# Mutating a minibinder against an N-acetyltransferase domain-containing protein

The target is an N-acetyltransferase domain-containing protein.

Target sequence: MEIRKYQSNDIKEIAKLFYETVHTINKTDYSKEQLAVWATGDIDITKWDISFQSHHSFVALENDVIVGFGDIDETGYLDRLYVHKNFQGRGIATAICDLLEKEVSVDCIQVHASITAKPFFLKRGYKVIKEQEVERQGVLLTNYLMEKCL

Starting minibinder: VRRIRLLIKGEHFEDDDPRFAIAYITYVAQQTKGDPEYEEILEEALRKAEPVIRRMSREEYERLMRLIEIIERR

This is the structural model for those sequences.
């Protein structure tokens, strides 16, 4: 497993990984209707590319295939963390998150964690600040504002 | 700088998710910090994003302001 900085030509592979992961891994905690509005299959690749470029963004590779990605901004807001459905339980999310946390010089790191991701962040020492619901296309999805102060 | 001005000219922030507006403004600031025209360029980006900024949550607005502050201290 190799971890490197995100490059703009990674975006199409990331979009596919994002869609497949949400529709398989997050299926355990979210309904079909919730998954459909979370990962529509048609993300705006230009907007995603710009956001990755403005953040500290990394991809994990196995045999030249992207198997995970994540990004964090300069305020310590951890925006995305996803691991390929076929590569779960191999420490990939841990390795990416270790790098993300090291990239910033902040007092606290914050994340809006899915129900599925919440146990992962709890084990990393994040605390739940509040449970919240976000609306997408008329569908409510539960997430958790979580924070780790360094 | 010319590429960044073209980016600002071609973007409409009025219907964008506040998260992506924050990213666009941050990117503009990062790419132009240190240029003699930095303040003019950033002001133009902020003006174009004004409708989205007005709709931001307090948390989102504070994150945007902190991002700009961090970039300007460098």
């Amino acid at each position: 497993m190799e971890i490197r900085k995100y490059q703009s030509n990674d975006i199409k592979e990331i979009a596919k990984l994002f869609y497949e992961t949400v529709h398989t891994i997050n299926k355990t905690d979210y309904s079909k209707e919730q998954l459909a509005v979370w990962a529509t299959g048609d993300i705006d690749i230009t907007k995603w590319d710009i956001s990755f470029q403005s953040h500290h963004s990394f991809v994990a590779l196995e045999n030249d295939v992207i198997v995970g990605f994540g990004d964090i901004d300069e305020t310590g807001y951890l925006d995305r963390l996803y691991v390929h459905k076929n590569f779960q339980g191999r420490g990939i999310a841990t390795a990416i998150c270790d790098l993300l946390e090291k990239e910033v010089s902040v007092d606290c790191i914050q994340v809006h964690a899915s129900i599925t991701a919440k146990p992962f962040f709890l084990k990393r020492g994040y605390k739940v600040i509040k449970e919240q619901e976000v609306e997408r296309q008329g569908v409510l999805l539960t997430n958790y504002l979580m924070e780790k102060c360094l | 700088v010319r590429r960044i001005r073209l980016l600002i000219k071609g973007e409409h922030f009025e219907d964008d998710d506040p998260r992506f507006a924050i990213a666009y403004i941050t990117y503009v600031a990062q790419q132009t910090k240190g240029d003699p025209e930095y303040e003019e360029i950033l002001e133009e980006a902020l003006r174009k994003a004004e409708p989205v900024i007005r709709r931001m949550s307090r948390e989102e607005y504070e994150r945007l302001m902190r991002l700009i502050e961090i970039i300007e201290r460098r």

Every structure and every effect of a mutation described here is computed, not measured.

## Round 1: Y27L/L67M

What is your verdict on Y27L/L67M: a help, a hindrance, or neither? A large hindrance to predicted binding.

In the starting binder, Tyr27 rests against the target's Ile50 and Gln53, and Leu67 against its Asp73, Glu74 and Thr75. The mutant cannot be placed on the target with confidence, so there are no new contacts to read. Losing either the broad ring or the branched side chain could spoil the fit. The starting design remains the incumbent, our best so far.

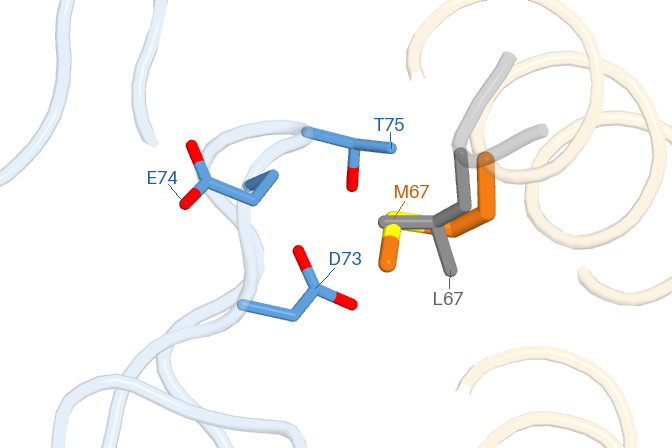
L67M beside target Asp73, Glu74 and Thr75, with the old side chain gray, the new one orange and target residues blue. These views use one predicted model apiece and draw its polar contacts as dashes; a bond that most other predictions lack is treated as absent in the text.

## Round 2: R63K/R66A

Will the target be bound less tightly after R63K/R66A? Yes, far less tightly, the prediction says.

The binder's Arg63 forms a salt bridge with target Asp73 and lies against Thr75 and Tyr77, while its Arg66 also leans on Thr75. After mutation, no reliable arrangement emerges. Lysine keeps the charge but lacks arginine's flat guanidinium group, and alanine has little reach, so either could be responsible. The incumbent stays.

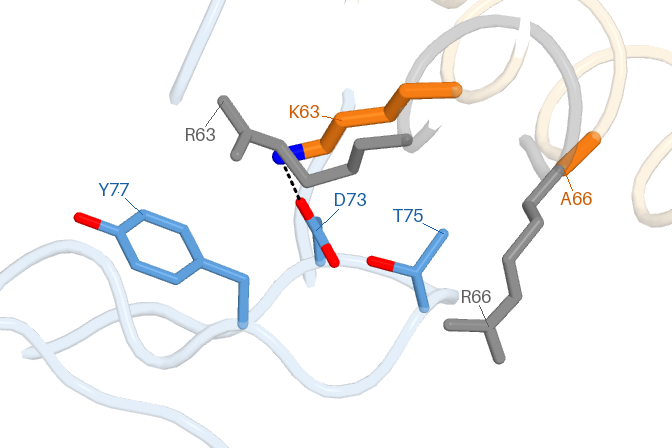
R63K/R66A with target Asp73, Thr75 and Tyr77.

## Round 3: F20L/E59W

Is F20L/E59W neutral as far as binding goes? No, it is predicted to be beneficial.

The binder's Glu59 only grazes the target, whereas Trp59 settles against target Tyr77 and His112 and hydrogen-bonds to Gln110. Leu20 keeps Phe20's contacts with target Lys47 and Trp48 but loses Ser51. Elsewhere, binder Arg19 gains a hydrogen bond to Tyr77, and binder Thr26 leaves target Ser54. The new aromatic packing is a tempting explanation, but the mutations arrive together and neither can claim the credit. Both are carried forward.

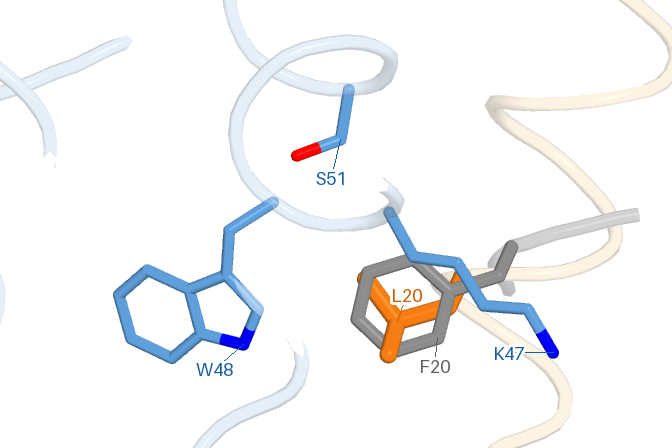
F20L with target Lys47, Trp48 and Ser51.

## Round 4: L20F/Y24F

Should we expect L20F/Y24F to leave binding intact, or change it? Change it, for the better, in the prediction.

The restored Phe20 reaches target Ser51 again, alongside Lys47 and Trp48. Binder Tyr24 merely brushes target Ile50, but Phe24, without the hydroxyl, sits against it. Binder Thr26 regains target Ser54, while the Arg19 hydrogen bond just acquired disappears. Together the rings may seat the binder's second helix more snugly on the target's helix. This becomes the incumbent.

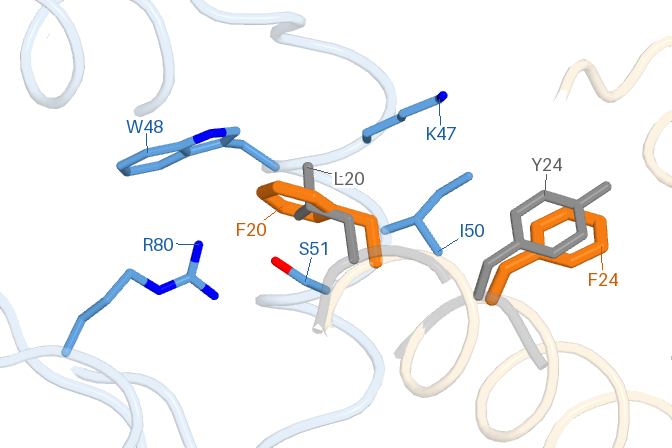
L20F/Y24F with target Lys47, Trp48, Ile50, Ser51 and Arg80.

## Round 5: F20E/F24Y

Is binding diminished in the F20E/F24Y variant? Yes, predicted binding is greatly diminished.

Glu20 still touches target Lys47 but gives up Trp48 and Ser51, while Tyr24 keeps the contact with Ile50. The binder also loses His12's backbone hydrogen bond to Lys47 and Arg19's salt bridge to target Asp79, although Arg19 finds other partners. Since earlier incumbents carry Tyr24, the likelier cause is a carboxylate where a nonpolar ring belongs. Neither mutation is kept.

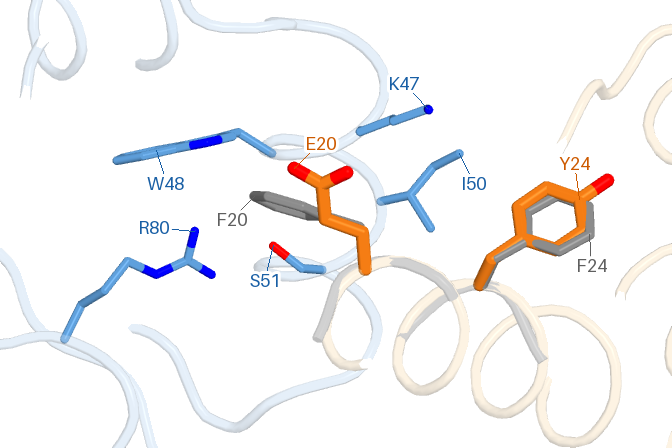
F20E/F24Y with target Lys47, Trp48, Ile50, Ser51 and Arg80.

## Round 6: D15Q/W59V

How would you judge D15Q/W59V: help, hindrance, or neither? Neither, really, as computed.

Binder position 15, in a loop, has no lasting target contact before or after. Val59 gives up the tryptophan's contacts with target Tyr77, Gln110 and His112, while binder Arg63 picks up target Thr75. The contacts do not readily explain so little change, and they leave us doubting that Trp59 is essential. The incumbent is retained.

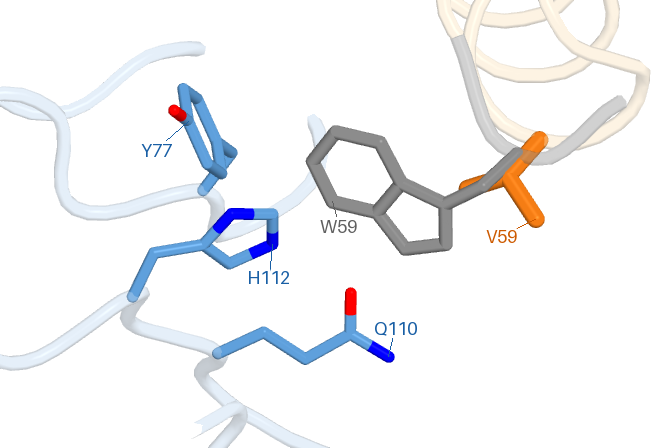
W59V with target Tyr77, Gln110 and His112.

## Round 7: F20S/T26L

Will the target be held less tightly after F20S/T26L? Yes, the modelled hold is much weaker.

Leu26 meets target Ser54 just as Thr26 does. Ser20, however, keeps none of the phenylalanine's contacts with target Lys47, Trp48 and Ser51. We cannot clear Leu26, but a polar residue at binder position 20 again accompanies a large loss, suggesting that this patch needs hydrophobic bulk. The incumbent stands.

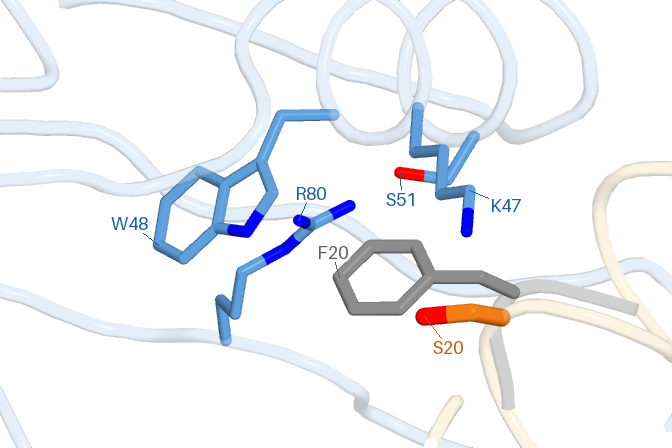
F20S with target Lys47, Trp48, Ser51 and Arg80.

## Round 8: R19G/Y27F

Is R19G/Y27F a neutral change? Yes, predicted binding is about the same.

Phe27 lies against target Ile50 and Gln53 as the tyrosine does, so the hydroxyl appears dispensable. Gly19 loses the salt bridge to target Asp79, but also removes a positive charge from beside target Arg136. Perhaps the lost attraction and the relieved repulsion roughly cancel. The incumbent keeps Arg19 and Tyr27.

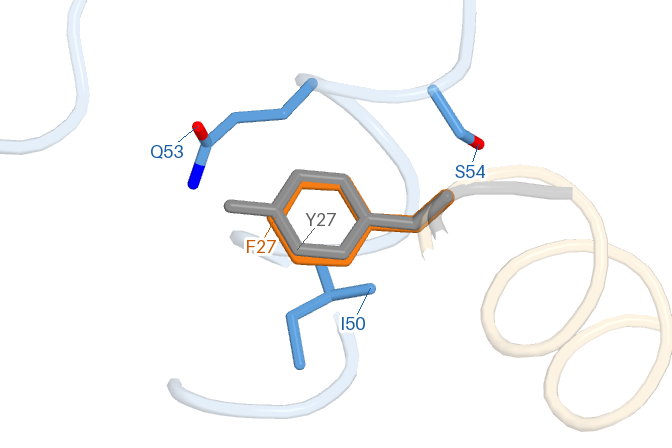
Y27F with target Ile50, Gln53 and Ser54.

## Round 9: E11I/H12R

Do you expect E11I/H12R to leave binding as it is, or change it? It changes predicted binding for the better.

Binder Glu11 forms a salt bridge with target Lys47, and Ile11 replaces that with packing against the same lysine. Arg12 preserves His12's backbone hydrogen bond to it. Nearby, binder Phe13 also closes on Lys47 and binder Leu7 reaches target Ile50, although binder Asp16 now approaches the like-charged target Asp44.

A lysine offers a hydrocarbon stem as well as a charge, and covering that stem may be worth more here than the salt bridge. Both mutations enter the incumbent.

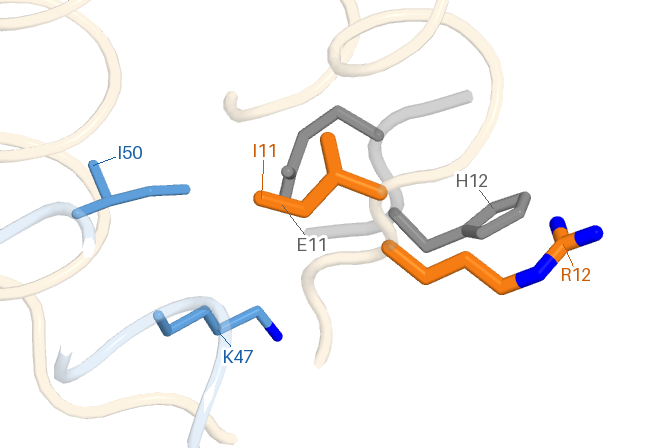
E11I/H12R with target Lys47 and Ile50.

## Round 10: D16N/A23S

Does the D16N/A23S variant show diminished binding? Yes, computed binding is diminished.

Asn16 escapes the repulsion from target Asp44 but loses Asp16's salt bridge and packing with Lys47. The binder's Ile11 and Phe13 leave that lysine too, and its Asp17 loses a salt bridge to target Arg136. Ser23 touches target Ser51, as alanine does. A loosened loop is a plausible cause, though the added hydroxyl may contribute. We keep the incumbent.

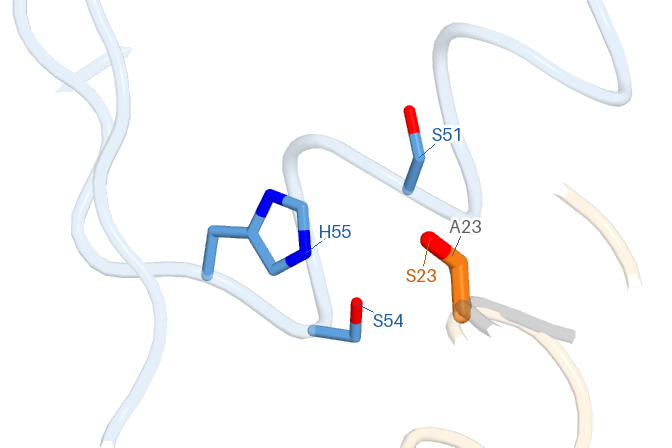
A23S with target Ser51, Ser54 and His55.

## Round 11: R19Q/Y27N

Would you call R19Q/Y27N a help, a hindrance, or neither? A hindrance, by prediction.

Gln19 rests on target Tyr77, replacing the arginine's charged encounters with Asp79 and Arg136. Asn27 keeps target Ile50 but loses Gln53. Since round 8 tolerates removing Arg19 with a ring still at position 27, suspicion falls on the small, polar asparagine, although it is not tested alone. The incumbent is unchanged.

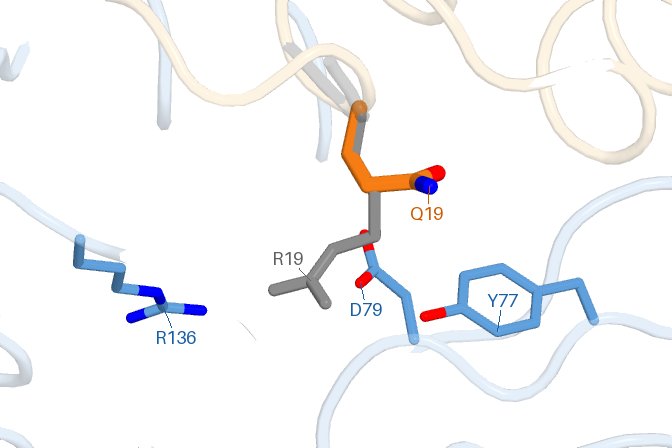
R19Q with target Tyr77, Asp79 and Arg136.

## Round 12: A23Y/Q30S

Will binding be looser after A23Y/Q30S? Yes, it is expected to be far looser.

Ala23 touches only target Ser51, whereas Tyr23 also reaches His55 and hydrogen-bonds to Asp79. Yet binder Phe20 loses Ser51, and binder Thr26 loses target Ser54. Ser30 also gives up Gln30's packing and its hydrogen bond to the backbone of Ser54. The bulky tyrosine may wedge the helices apart while the short serine releases an anchor. Both are discarded.

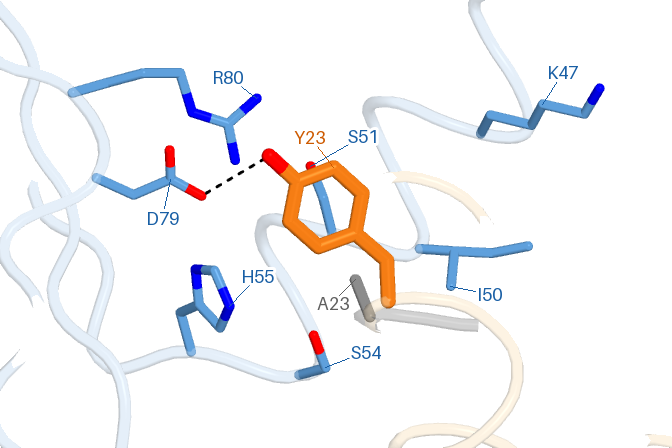
A23Y with target residues including Ser51, Ser54, His55 and Asp79.

## Round 13: L7E/R19P

Is L7E/R19P neutral for binding? No, it is predicted to be highly detrimental.

Glu7 abandons the leucine's hydrophobic contact with target Ile50, and Pro19 loses the salt bridge to target Asp79. Binder Ile11 and Phe13 also slip off target Lys47. Glycine at position 19 loses the same bridge without evident harm, so we look elsewhere: proline may distort the second helix, or glutamate may be a poor neighbor for Ile50. The incumbent holds.

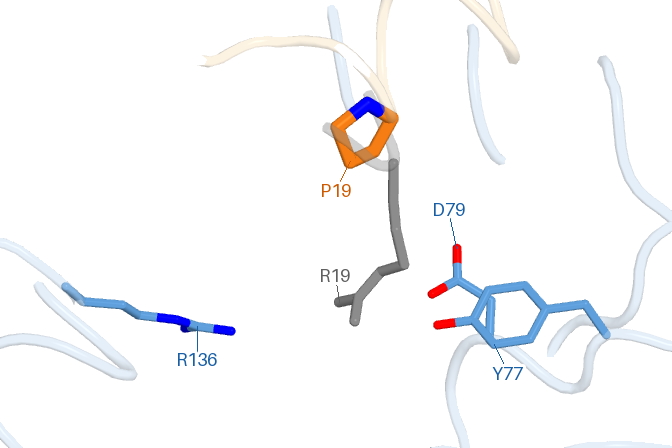
R19P with target Tyr77, Asp79 and Arg136.

## Round 14: I8L/W59S

Should I8L/W59S leave binding intact, or alter it? Alter it, for the worse, according to the prediction.

Neither isoleucine nor leucine at binder position 8 makes sustained contact with the target. Ser59 loses the tryptophan's contacts with target Tyr77, Gln110 and His112, but so does valine in round 6, at no clear cost. The cause could be serine itself or a shift within the binder around Leu8, and the contacts cannot decide. Neither mutation goes forward.

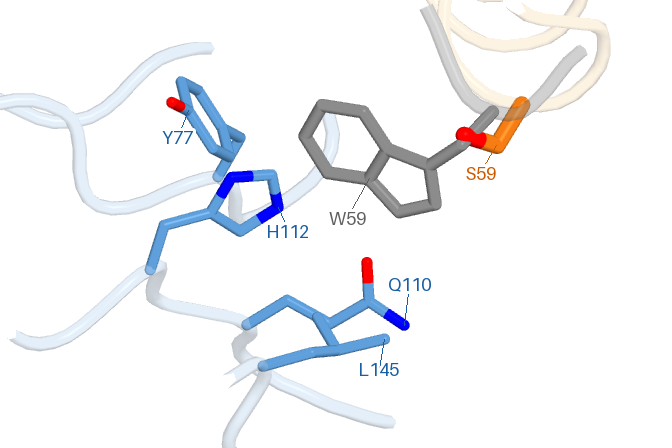
W59S with target Tyr77, Gln110, His112 and Leu145.

## Round 15: D35E/W59S

Is binding reduced in the D35E/W59S variant? No, modelled binding is essentially undiminished.

Binder position 35 is in a loop and engages the target with neither acid. Ser59 again lets go of target Tyr77, Gln110 and His112, and binder Asp17 loses its bridge to target Arg136. Serine is tolerated in this company, which points toward I8L, alone or in combination, as the trouble in round 14. The incumbent remains.

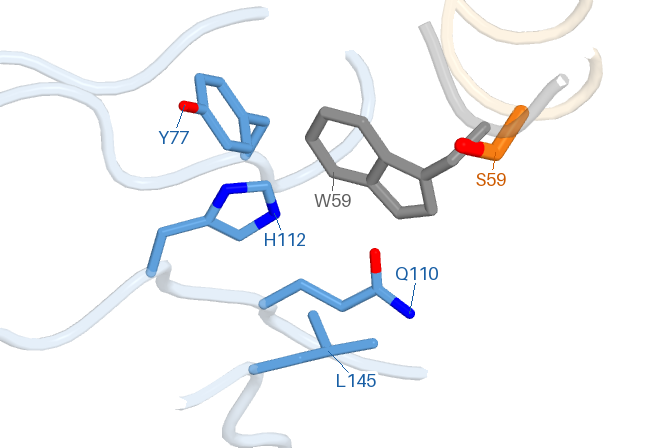
W59S beside target Tyr77, Gln110, His112 and Leu145.

## Round 16: D35S/W59S

And your verdict on D35S/W59S: a help, a hindrance, or neither? Neither, as far as predicted binding goes.

Ser35 removes a negative charge but, like the aspartate, has no steady partner on the target. Ser59 once more forfeits the tryptophan's packing and hydrogen bond with little consequence. Those contacts appear dispensable in this background, leaving the gain in round 3 without a simple explanation. We keep the incumbent.

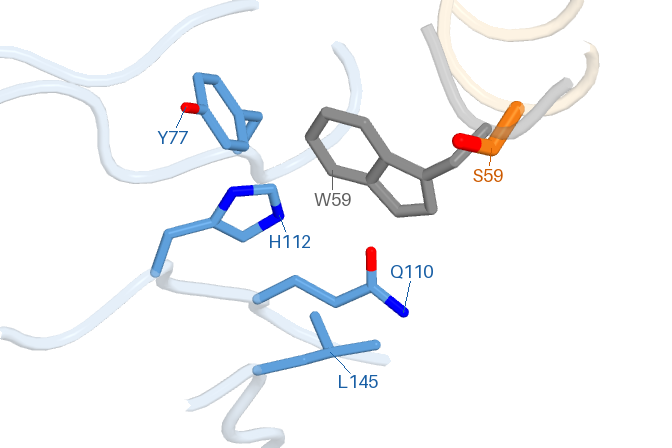
W59S near target Tyr77, Gln110, His112 and Leu145.

## What this target wants

The best design is the incumbent from round 9. It carries E11I/H12R/Y24F/E59W, has a confidently modelled interface, and is predicted to bind far better than the start.

Final sequence: VRRIRLLIKGIRFEDDDPRFAIAFITYVAQQTKGDPEYEEILEEALRKAEPVIRRMSRWEYERLMRLIEIIERR

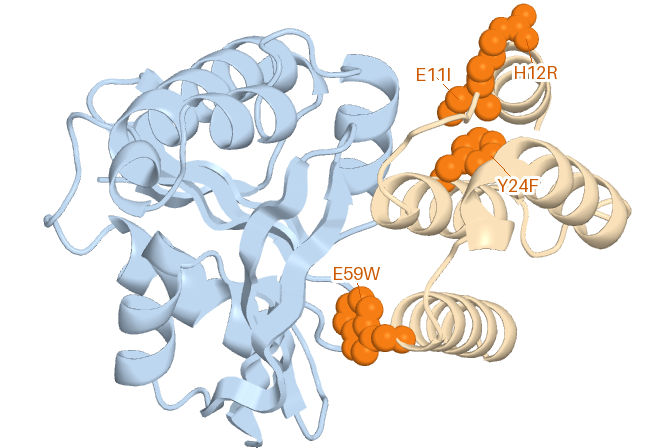
The whole final complex, with the target pale blue, the binder pale orange and the side chains of E11I/H12R/Y24F/E59W as orange spheres.

The predictions favor a binder that closely covers the target's helix from Lys47 to Ser54. Because mutations come in pairs, each positional preference is an inference. On the binder's second helix, they point to a hydrophobic residue at 20, with phenylalanine in the best design, and an aromatic ring at 27. A small Ala23 and a Gln30 long enough to reach the target's backbone complete that face. Phe24 accompanies a gain, although its contact with target Ile50 does not persist in the final complex.

Around target Lys47, the favored binder loop combines nonpolar Ile11 and Phe13, a backbone hydrogen bond from position 12 and an acidic Asp16, with Leu7 covering target Ile50 nearby. On the binder's fourth helix, the predictions support keeping Arg63, Arg66 and Leu67 against the target's loop from Asp73 to Tyr77.

The binder's Arg19 and Trp59 look more replaceable than their contacts suggest. What the predictions counsel against is a polar residue at binder position 20, losing the ring at 27, bulk at 23 combined with a shortened 30, an acid at 7 combined with proline at 19, and mutations that peel the loop away from target Lys47.